The binder covers a mostly helical patch on a cyclase from the Terrabacteria group, along with neighbouring loop and strand residues. Charged side chains are mixed with hydrophobic ones across this surface. The binder is a nanobody (VHH) of 125 residues.

Target sequence, possibly one domain of the protein: MTFMLTRIQVGDYDAWKPMFDKDEPGARGSAKGYRILRSVDNPGEVTLLIEFASVDDAKVGRERLLASGVLDRFADKDLPKIVEEAEAHTY

Starting design: EVQLVESGGGLVQPGGSLRLSCAASGVTSRIFAGGWFRQAPGKGREFVATHYTEGGSDRTNYADSVKGRFTISRDNAGNSVYLQMNSLRAEDTAVYYCLFIAYDPYDSNNVYKYWGQGTQVTVSS

Predicted starting complex, target first:
């Protein structure tokens, strides 16, 4: 599985969530799904895992996201990285 | 080392025009986007425009406040980005920063953002 992985301090999650849902950049246009992970001790910090069918699809989504400027309003963030699942296991 | 140099700023009357230029040097990887942001005194940095390549096609994106007045372009190699600013208003007064986004030369799954030092634009009657 291929993911775009992004960490953002969004602050007010409920104020941020509508912007994420709208996806004005079209960054998830070819996405298969996503997970939003919230830090337990800092719930304004989110980690996004956006699944794509391929690295190339993920690169297009990342290009749209970065070029749109929507992330530049957040000072405390990691730039999106494209990663592949090396292992998944259930215990 | 990547270095970005902005030019073309200055003092202009309302309704006037300026053309900003930004040239990147030392880039060893593919630049896929170039753009402009601005910062007025006492305000945060604000998106102005980007020009980017997506699936072999050129795309542009503009802030609503500049649509129809500003035009972004890039040269064929993508190492220079330009902002034509027409019908300038007092509200356009800011330091303008260029931006390039490029793939990491050692890992095409990573990207870097490069910022210029800024050029002052002042629109004053």
């Amino acid at each position: 599985m291929t993911f775009m992985l992004t960490r953002i301090q969004v602050g007010d999650y409920d104020a941020w969530k509508p912007m994420f849902d709208k996806d004005e950049p079209g960054a998830r246009g070819s996405a298969k799904g996503y997970r939003i992970l919230r830090s337990v001790d800092n719930p304004g910090e989110v980690t996004l895992l956006i699944e794509f069918a391929s690295v190339d699809d993920a690169k297009v989504g990342r290009e749209r996201l970065l070029a749109s400027g929507v992330l530049d309003r957040f000072a405390d963030k990691d730039l999106p990285k494209i990663v592949e699942e090396a292992e998944a296991h259930t215990y | 080392e990547v270095q970005l140099v902005e030019s073309g700023g200055g003092l202009v009357q309302p309704g006037g025009s300026l053309r900003l230029s930004c040239a990147a040097s030392g880039v060893t990887s593919r630049i896929f986007a170039g753009g402009w942001f601005r910062q007025a005194p006492g305000k945060g940095r604000e998106f102005v425009a980007t020009h980017y390549t997506e699936g072999g096609s050129d795309r542009t994106n503009y802030a609503d406040s500049v649509k129809g007045r500003f035009t972004i372009s890039r040269d064929n190699a993508g190492n220079s980005v330009y902002l034509q600013m027409n019908s300038l208003r007092a509200e356009d007064t800011a330091v303008y920063y260029c931006l390039f986004i490029a793939y990491d030369p050692y890992d095409s799954n990573n990207v870097y953002k490069y910022w210029g030092q800024g050029t002052q634009v002042t629109v004053s009657s």

Residues are numbered sequentially along each chain, not by an antibody scheme. The patch takes in the target's helical residues from Lys59 to Ser68, then Gly69 and Asp72, and the stretch from Leu79 to Ile82. All three binder CDR loops and part of the framework meet it.

Every structure here is computed, and every binding outcome is inferred from those structures rather than measured. Each trial mutates the baseline, meaning the best design so far, and is compared with it.

## Trial 1: position 52

Q: What does Tyr52Gln do in the binder's CDR2?

A: Predicted binding is much weaker. Tyr52 rests against the target's Ala67, whereas the glutamine variant has no reliable placement on the target. A broad aromatic ring probably covers this small hydrophobic residue better than a flexible polar chain can.

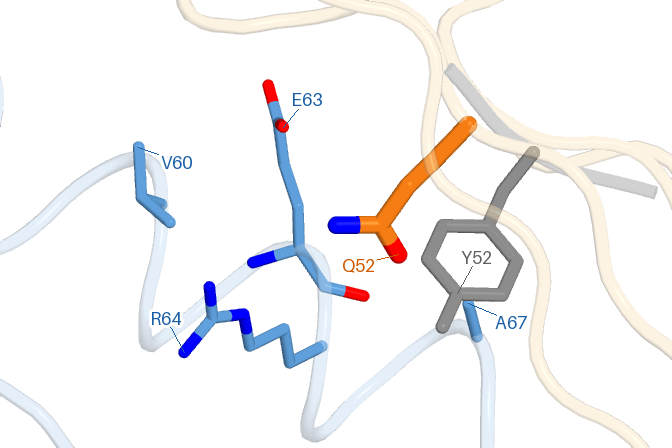
Tyr52Gln near the target's Arg64 and Ala67; close-ups show the old side chain in gray, the new one in orange and target residues in blue. In every panel, a dashed line is a polar contact in that particular model; only those that persist from model to model count as bonds in the text.

## Trial 2: position 54

Q: How does Glu54Gln, also in CDR2, fare?

A: The variant is expected to be a far weaker binder. Glu54 lies against the target's Val60 and forms a salt bridge with Arg64. Glutamine has nearly the same shape but no charge, and the modelled complex becomes uncertain, which suggests that the charge matters.

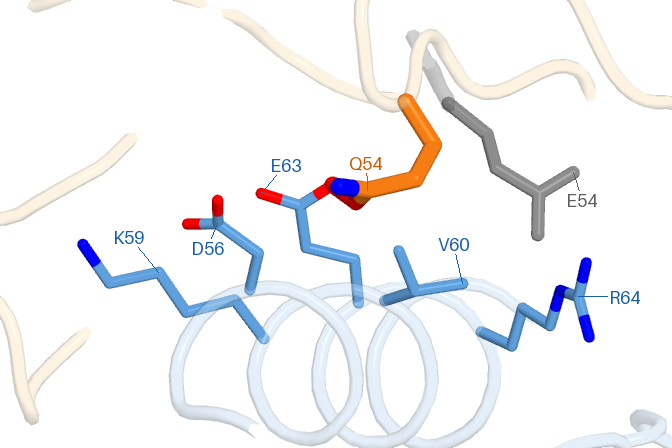
Glu54Gln with the target's Val60, Glu63 and Arg64.

## Trial 3: position 109

Q: What follows from Asn109Gln in CDR3?

A: It is predicted to diminish binding sharply. Asn109 hydrogen-bonds through its backbone to the target's Arg62 and touches Ile82. Glutamine keeps the amide but adds a carbon, and no dependable binding arrangement emerges. The extra length may not fit here.

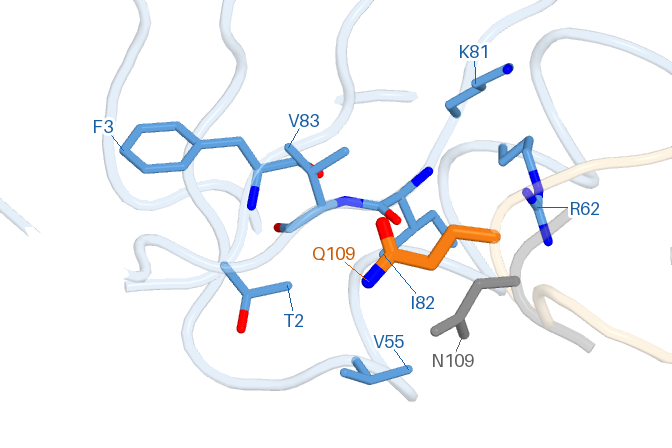
Asn109Gln overlaid on the baseline, with the target's Arg62, Lys81 and Ile82.

## Trial 4: position 109

Q: And Asn109Phe?

A: Predicted binding is far weaker. A phenyl ring could in principle suit the target's Ile82, which Asn109 touches, but the variant cannot be placed with confidence. The ring may be too bulky so close to the backbone bond with Arg62.

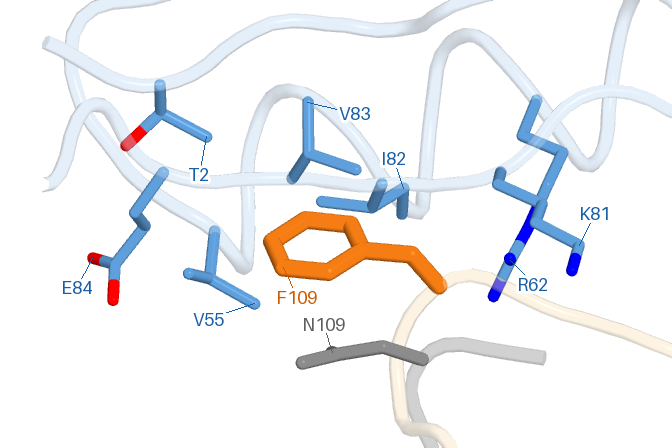
Asn109Phe overlaid on the baseline, with the target's Val55, Arg62 and Ile82.

## Trial 5: position 54

Q: What is the effect of Glu54Asp?

A: A much weaker binder is expected. Aspartate keeps the negative charge but is a carbon shorter, and the modelled complex is again unreliable. Taken with Glu54Gln, this suggests that the position needs both charge and reach, to lie along the target's Val60 and pair with Arg64.

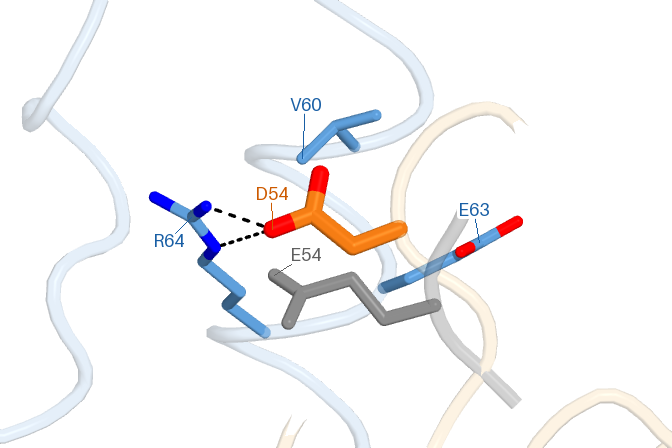
Glu54Asp with the target's Val60, Glu63 and Arg64.

## Trial 6: position 109

Q: How does Asn109Gly compare with the baseline?

A: Its predicted binding is much weaker, with no well-defined position on the target. Glycine could still make a backbone bond to the target's Arg62, but it has no side chain to set against Ile82 and may loosen the loop. Avoiding bulk is apparently not enough.

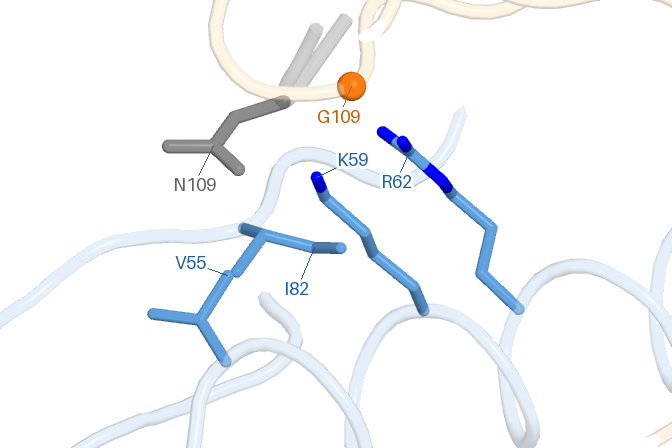
Asn109Gly with the target's Arg62 and Ile82.

## Trial 7: position 109

Q: What does Asn109Thr do?

A: Predicted binding is about the same. Threonine preserves both the backbone hydrogen bond to the target's Arg62 and the contact with Ile82. Like asparagine it is compact, polar and uncharged, which may be what this site requires. With no clear gain, the baseline keeps Asn109.

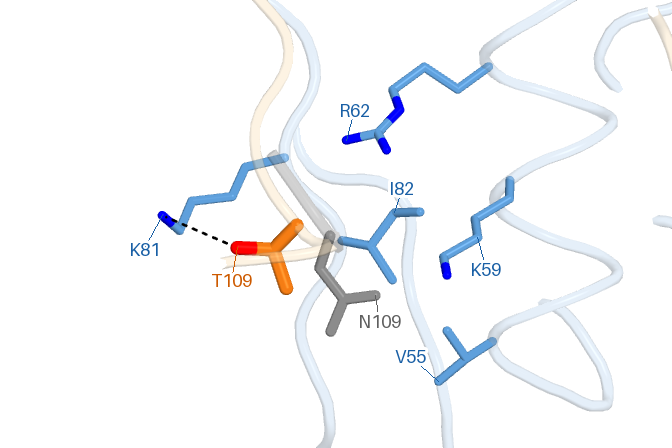
Asn109Thr with the target's Arg62, Lys81 and Ile82.

## Trial 8: position 110

Q: What happens with Asn110Phe, the next residue in CDR3?

A: The mutation is predicted to diminish binding. Asn110 only grazes the target's Arg62 and Lys81, yet the phenylalanine variant has no trustworthy placement. Such light contacts explain little, though the substitution might disturb the shape of the loop.

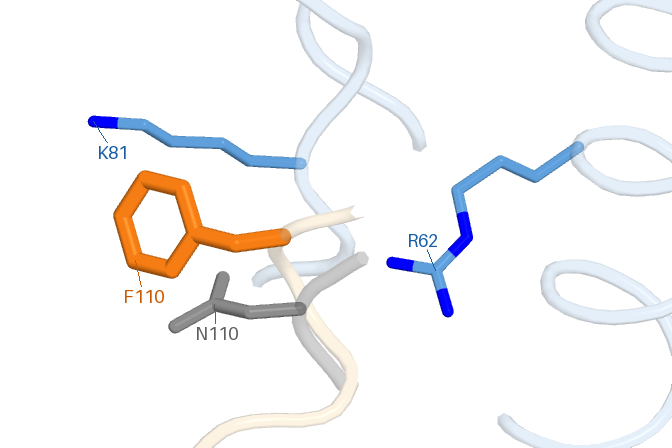
Asn110Phe with the target's Arg62 and Lys81.

## Trial 9: position 30

Q: How does Arg30His in CDR1 affect the design?

A: Predicted binding is stronger, and this variant becomes the baseline. Neither arginine nor histidine holds a steady contact with the target. Elsewhere, the binder's Tyr52 now also leans on the target's Arg64, and Asn109 hydrogen-bonds to Arg62 through its side chain instead of its backbone. The benefit seems indirect, and the contacts do not reveal how it arises.

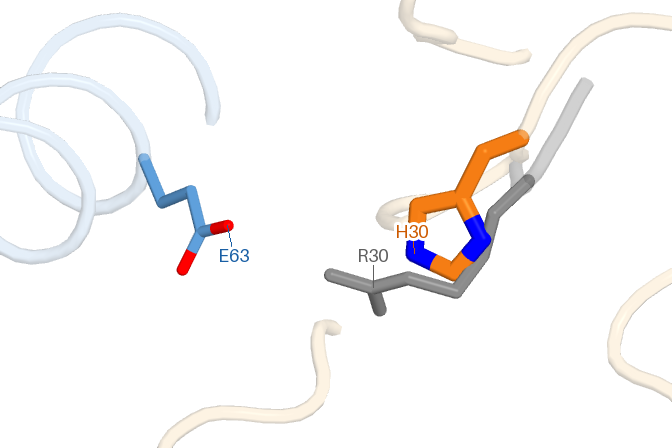
Arg30His with the target's Glu63.

## Trial 10: position 32

Q: What comes of Phe32Val in CDR1?

A: This design is expected to be a much weaker binder. Phe32 sits against the target's Glu63 and Leu66, while the valine variant yields no dependable complex. Valine is also hydrophobic, so the likely loss is the ring's size and reach across the helix.

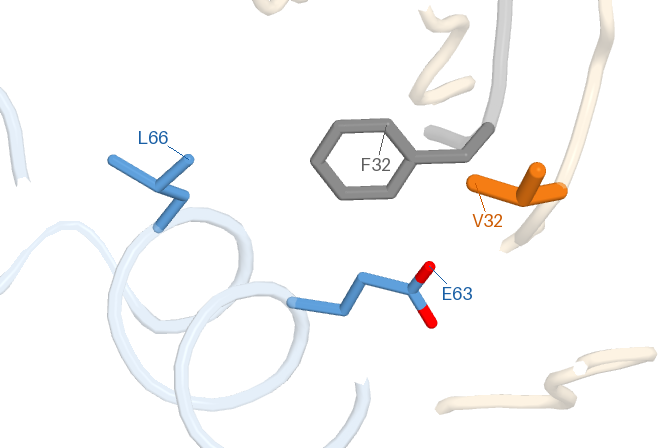
Phe32Val with the target's Glu63 and Leu66.

## Trial 11: position 103

Q: What does Tyr103Lys do in CDR3?

A: It is predicted to diminish binding greatly. Tyr103 lies against the target's Arg62 and Glu63 and hydrogen-bonds to the latter. Lysine could in principle pair with Glu63, but the variant's placement is uncertain. It may suffer from losing the ring and from bringing positive charge near the target's Lys59 and Arg62.

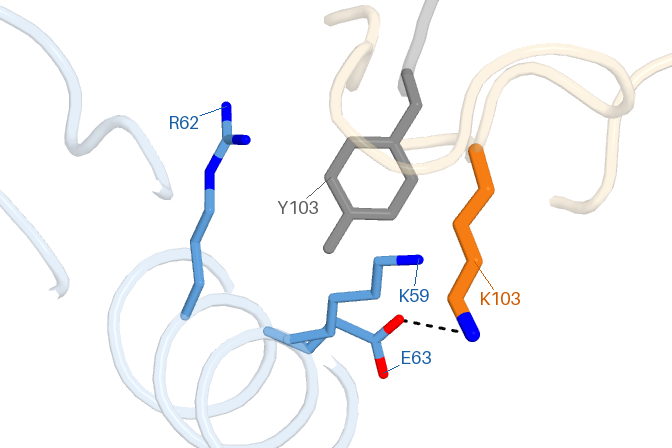
Tyr103Lys with the target's Lys59, Arg62 and Glu63.

## Trial 12: position 113

Q: How does Lys113Met in CDR3 fare?

A: It is predicted to boost binding greatly, and it joins Arg30His in the baseline. Lys113 forms a salt bridge with the target's Asp72, whereas methionine just brushes Leu66 and Leu79. Asp72 now pairs with the binder's framework Arg45, and framework Phe47 settles against the target's Gly69. An uncharged chain probably suits the neighbouring leucines better, while Asp72 still has a partner.

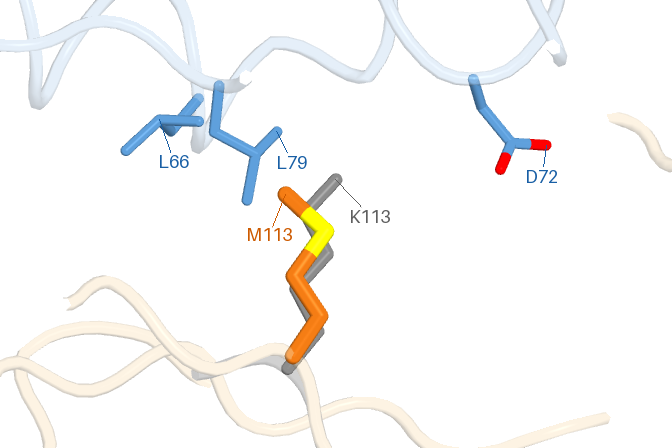
Lys113Met with the target's Leu66, Asp72 and Leu79.

## Trial 13: position 109

Q: What is the result of Asn109Asp?

A: Predicted binding is far weaker. In this baseline, Asn109 touches the target's Lys81 and Ile82 and hydrogen-bonds to Arg62 and to the Ile82 backbone. Aspartate has a similar shape and might seem suited to the positive neighbours, yet no reliable complex forms in the model. Unlike asparagine or threonine, its charged side chain cannot donate a hydrogen bond, which may matter beside the target's backbone.

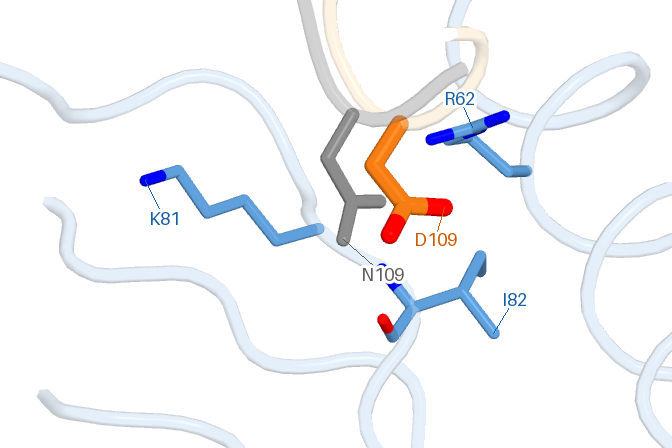
Asn109Asp with the target's Arg62, Lys81 and Ile82.

## Trial 14: position 111

Q: What does Val111Ile change in CDR3?

A: The variant is expected to be a stronger binder and is carried forward as the baseline. Val111 contacts the target's Leu66 and Leu79, and isoleucine keeps these while also reaching Arg62. The added carbon probably fills this largely hydrophobic space more fully without giving up valine's branched shape.

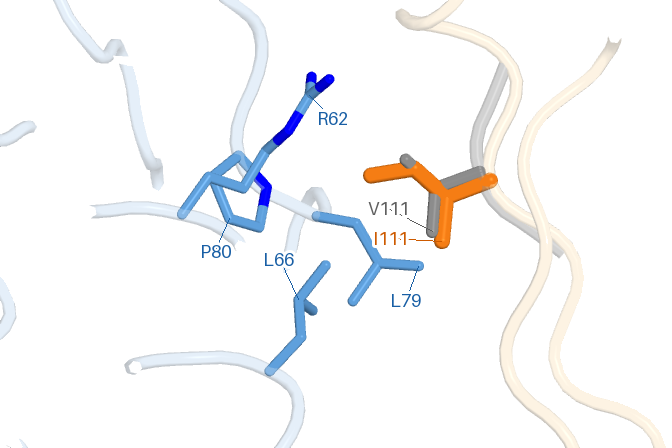
Val111Ile with the target's Arg62, Leu66 and Leu79.

## Trial 15: position 110

Q: How does the design respond to Asn110Pro?

A: Predicted binding is weaker. Neither residue makes lasting contact with the target. Elsewhere, the binder's Tyr103 gains a hydrogen bond to the target's Glu63, while Tyr52 loses touch with Arg64. That trade does not clearly explain the result, but with Asn110Phe it suggests that asparagine helps shape CDR3.

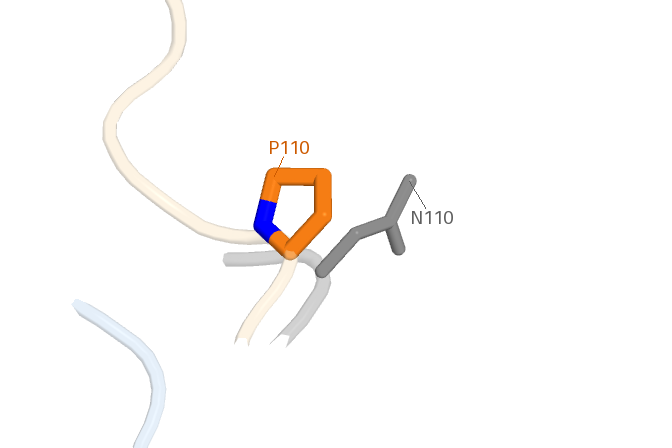
Asn110Pro, with no target residue close enough to be drawn.

## Trial 16: position 106

Q: What about Tyr106Asp in CDR3?

A: Predicted binding is essentially unchanged, so the baseline keeps Tyr106. Neither side chain engages the target steadily, which probably explains why a small acid can stand in for a large ring.

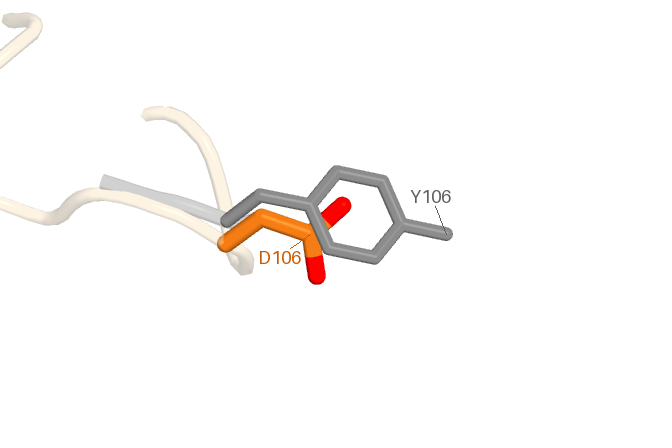
Tyr106Asp, with no target residue near enough to be shown.

## Trial 17: position 57

Q: What follows from Ser57Asp in CDR2?

A: A weaker binder is expected. Neither serine nor aspartate holds on to the target, yet the whole binder shifts. Its Phe37 moves from the target's Asp72 to Arg73, Phe74 and Ala75, its Phe32 leaves Glu63, and its Arg45 loses the salt bridge with Asp72. These losses may account for the decline, although the contacts do not show why the binder moves.

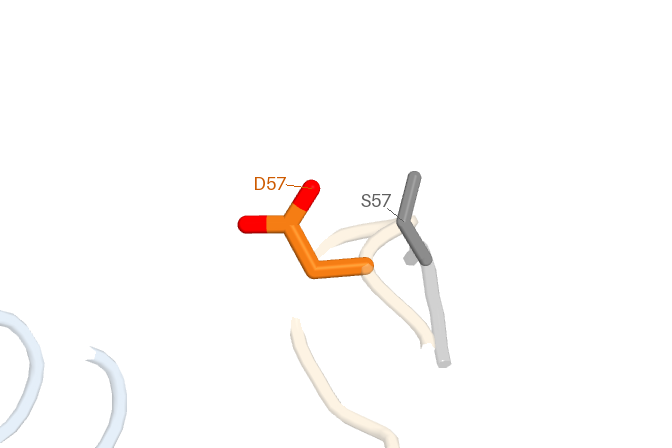
Ser57Asp, with the old binder overlaid on the new pose and no target residue close enough to be drawn.

## Trial 18: position 52

Q: What does Tyr52Arg do?

A: It is predicted to diminish binding sharply. Tyr52 rests on the target's Arg64 and Ala67. Arginine instead hydrogen-bonds to the Leu66 backbone, touches Gly69 and forms a salt bridge with Asp72. The binder shifts as it does with Ser57Asp: Phe37 slides to the target's Arg73, Phe74 and Ala75, Phe32 leaves Glu63, and Arg45 parts from Asp72. Together with Tyr52Gln, this suggests that the ring helps seat the binder and that new polar contacts do not make up for it.

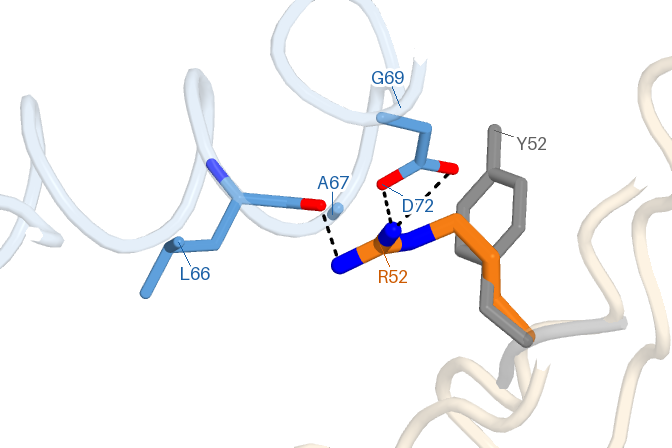
Tyr52Arg, with the old binder overlaid on the new pose, beside the target's Leu66, Ala67, Gly69 and Asp72.

## The overall best design

The best design is Arg30His+Val111Ile+Lys113Met. Its predicted binding is much stronger than that of the starting design, and its interface is modelled with confidence.

Final sequence: EVQLVESGGGLVQPGGSLRLSCAASGVTSHIFAGGWFRQAPGKGREFVATHYTEGGSDRTNYADSVKGRFTISRDNAGNSVYLQMNSLRAEDTAVYYCLFIAYDPYDSNNIYMYWGQGTQVTVSS

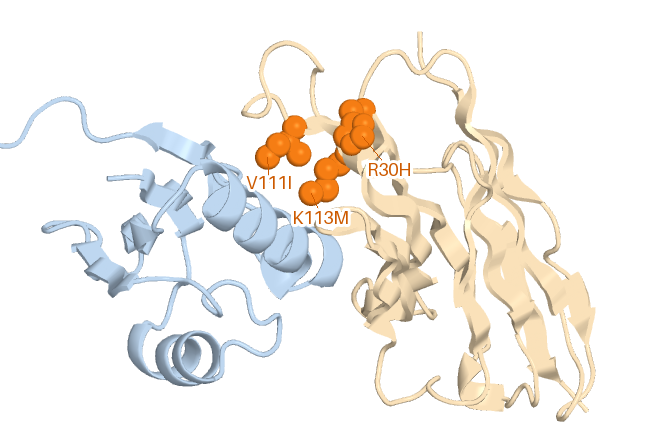
The whole final complex, with the target in pale blue, the binder in pale orange and the side chains that differ from the start as orange spheres.

## What this target wants

The predictions favor hydrophobic cover for the target's Leu66, Ala67 and Leu79. On the binder, that means aromatic rings at Phe32 and Tyr52, isoleucine over valine at 111, and methionine over lysine at 113. Tyrosine is also preferred to lysine at 103, although it makes no steady contact in the final model.

Polar contacts appear to need a close fit. Binder position 54 favors glutamate, with both the charge and the length to meet the target's Arg64. Position 109 favors a compact, neutral, polar residue, asparagine or threonine, beside the target's Arg62 and Ile82.

Several binder residues that are never mutated complete the modelled interface. Arg45 pairs with the target's Asp72, Phe37 and Phe47 flank Gly69, Thr50 and Asn61 hydrogen-bond to the Ala67 backbone, Ile101 touches Leu66, and the Ser108 backbone bonds to Arg62.

The predictions argue against trading the binder's rings at 32, 52 and 103 for smaller or charged chains, shortening or neutralizing Glu54, and putting a larger residue, glycine or aspartate at 109. Positions with little direct contact also deserve care: 106 tolerates aspartate, but the models prefer histidine to arginine at 30, serine to aspartate at 57, and asparagine to phenylalanine or proline at 110.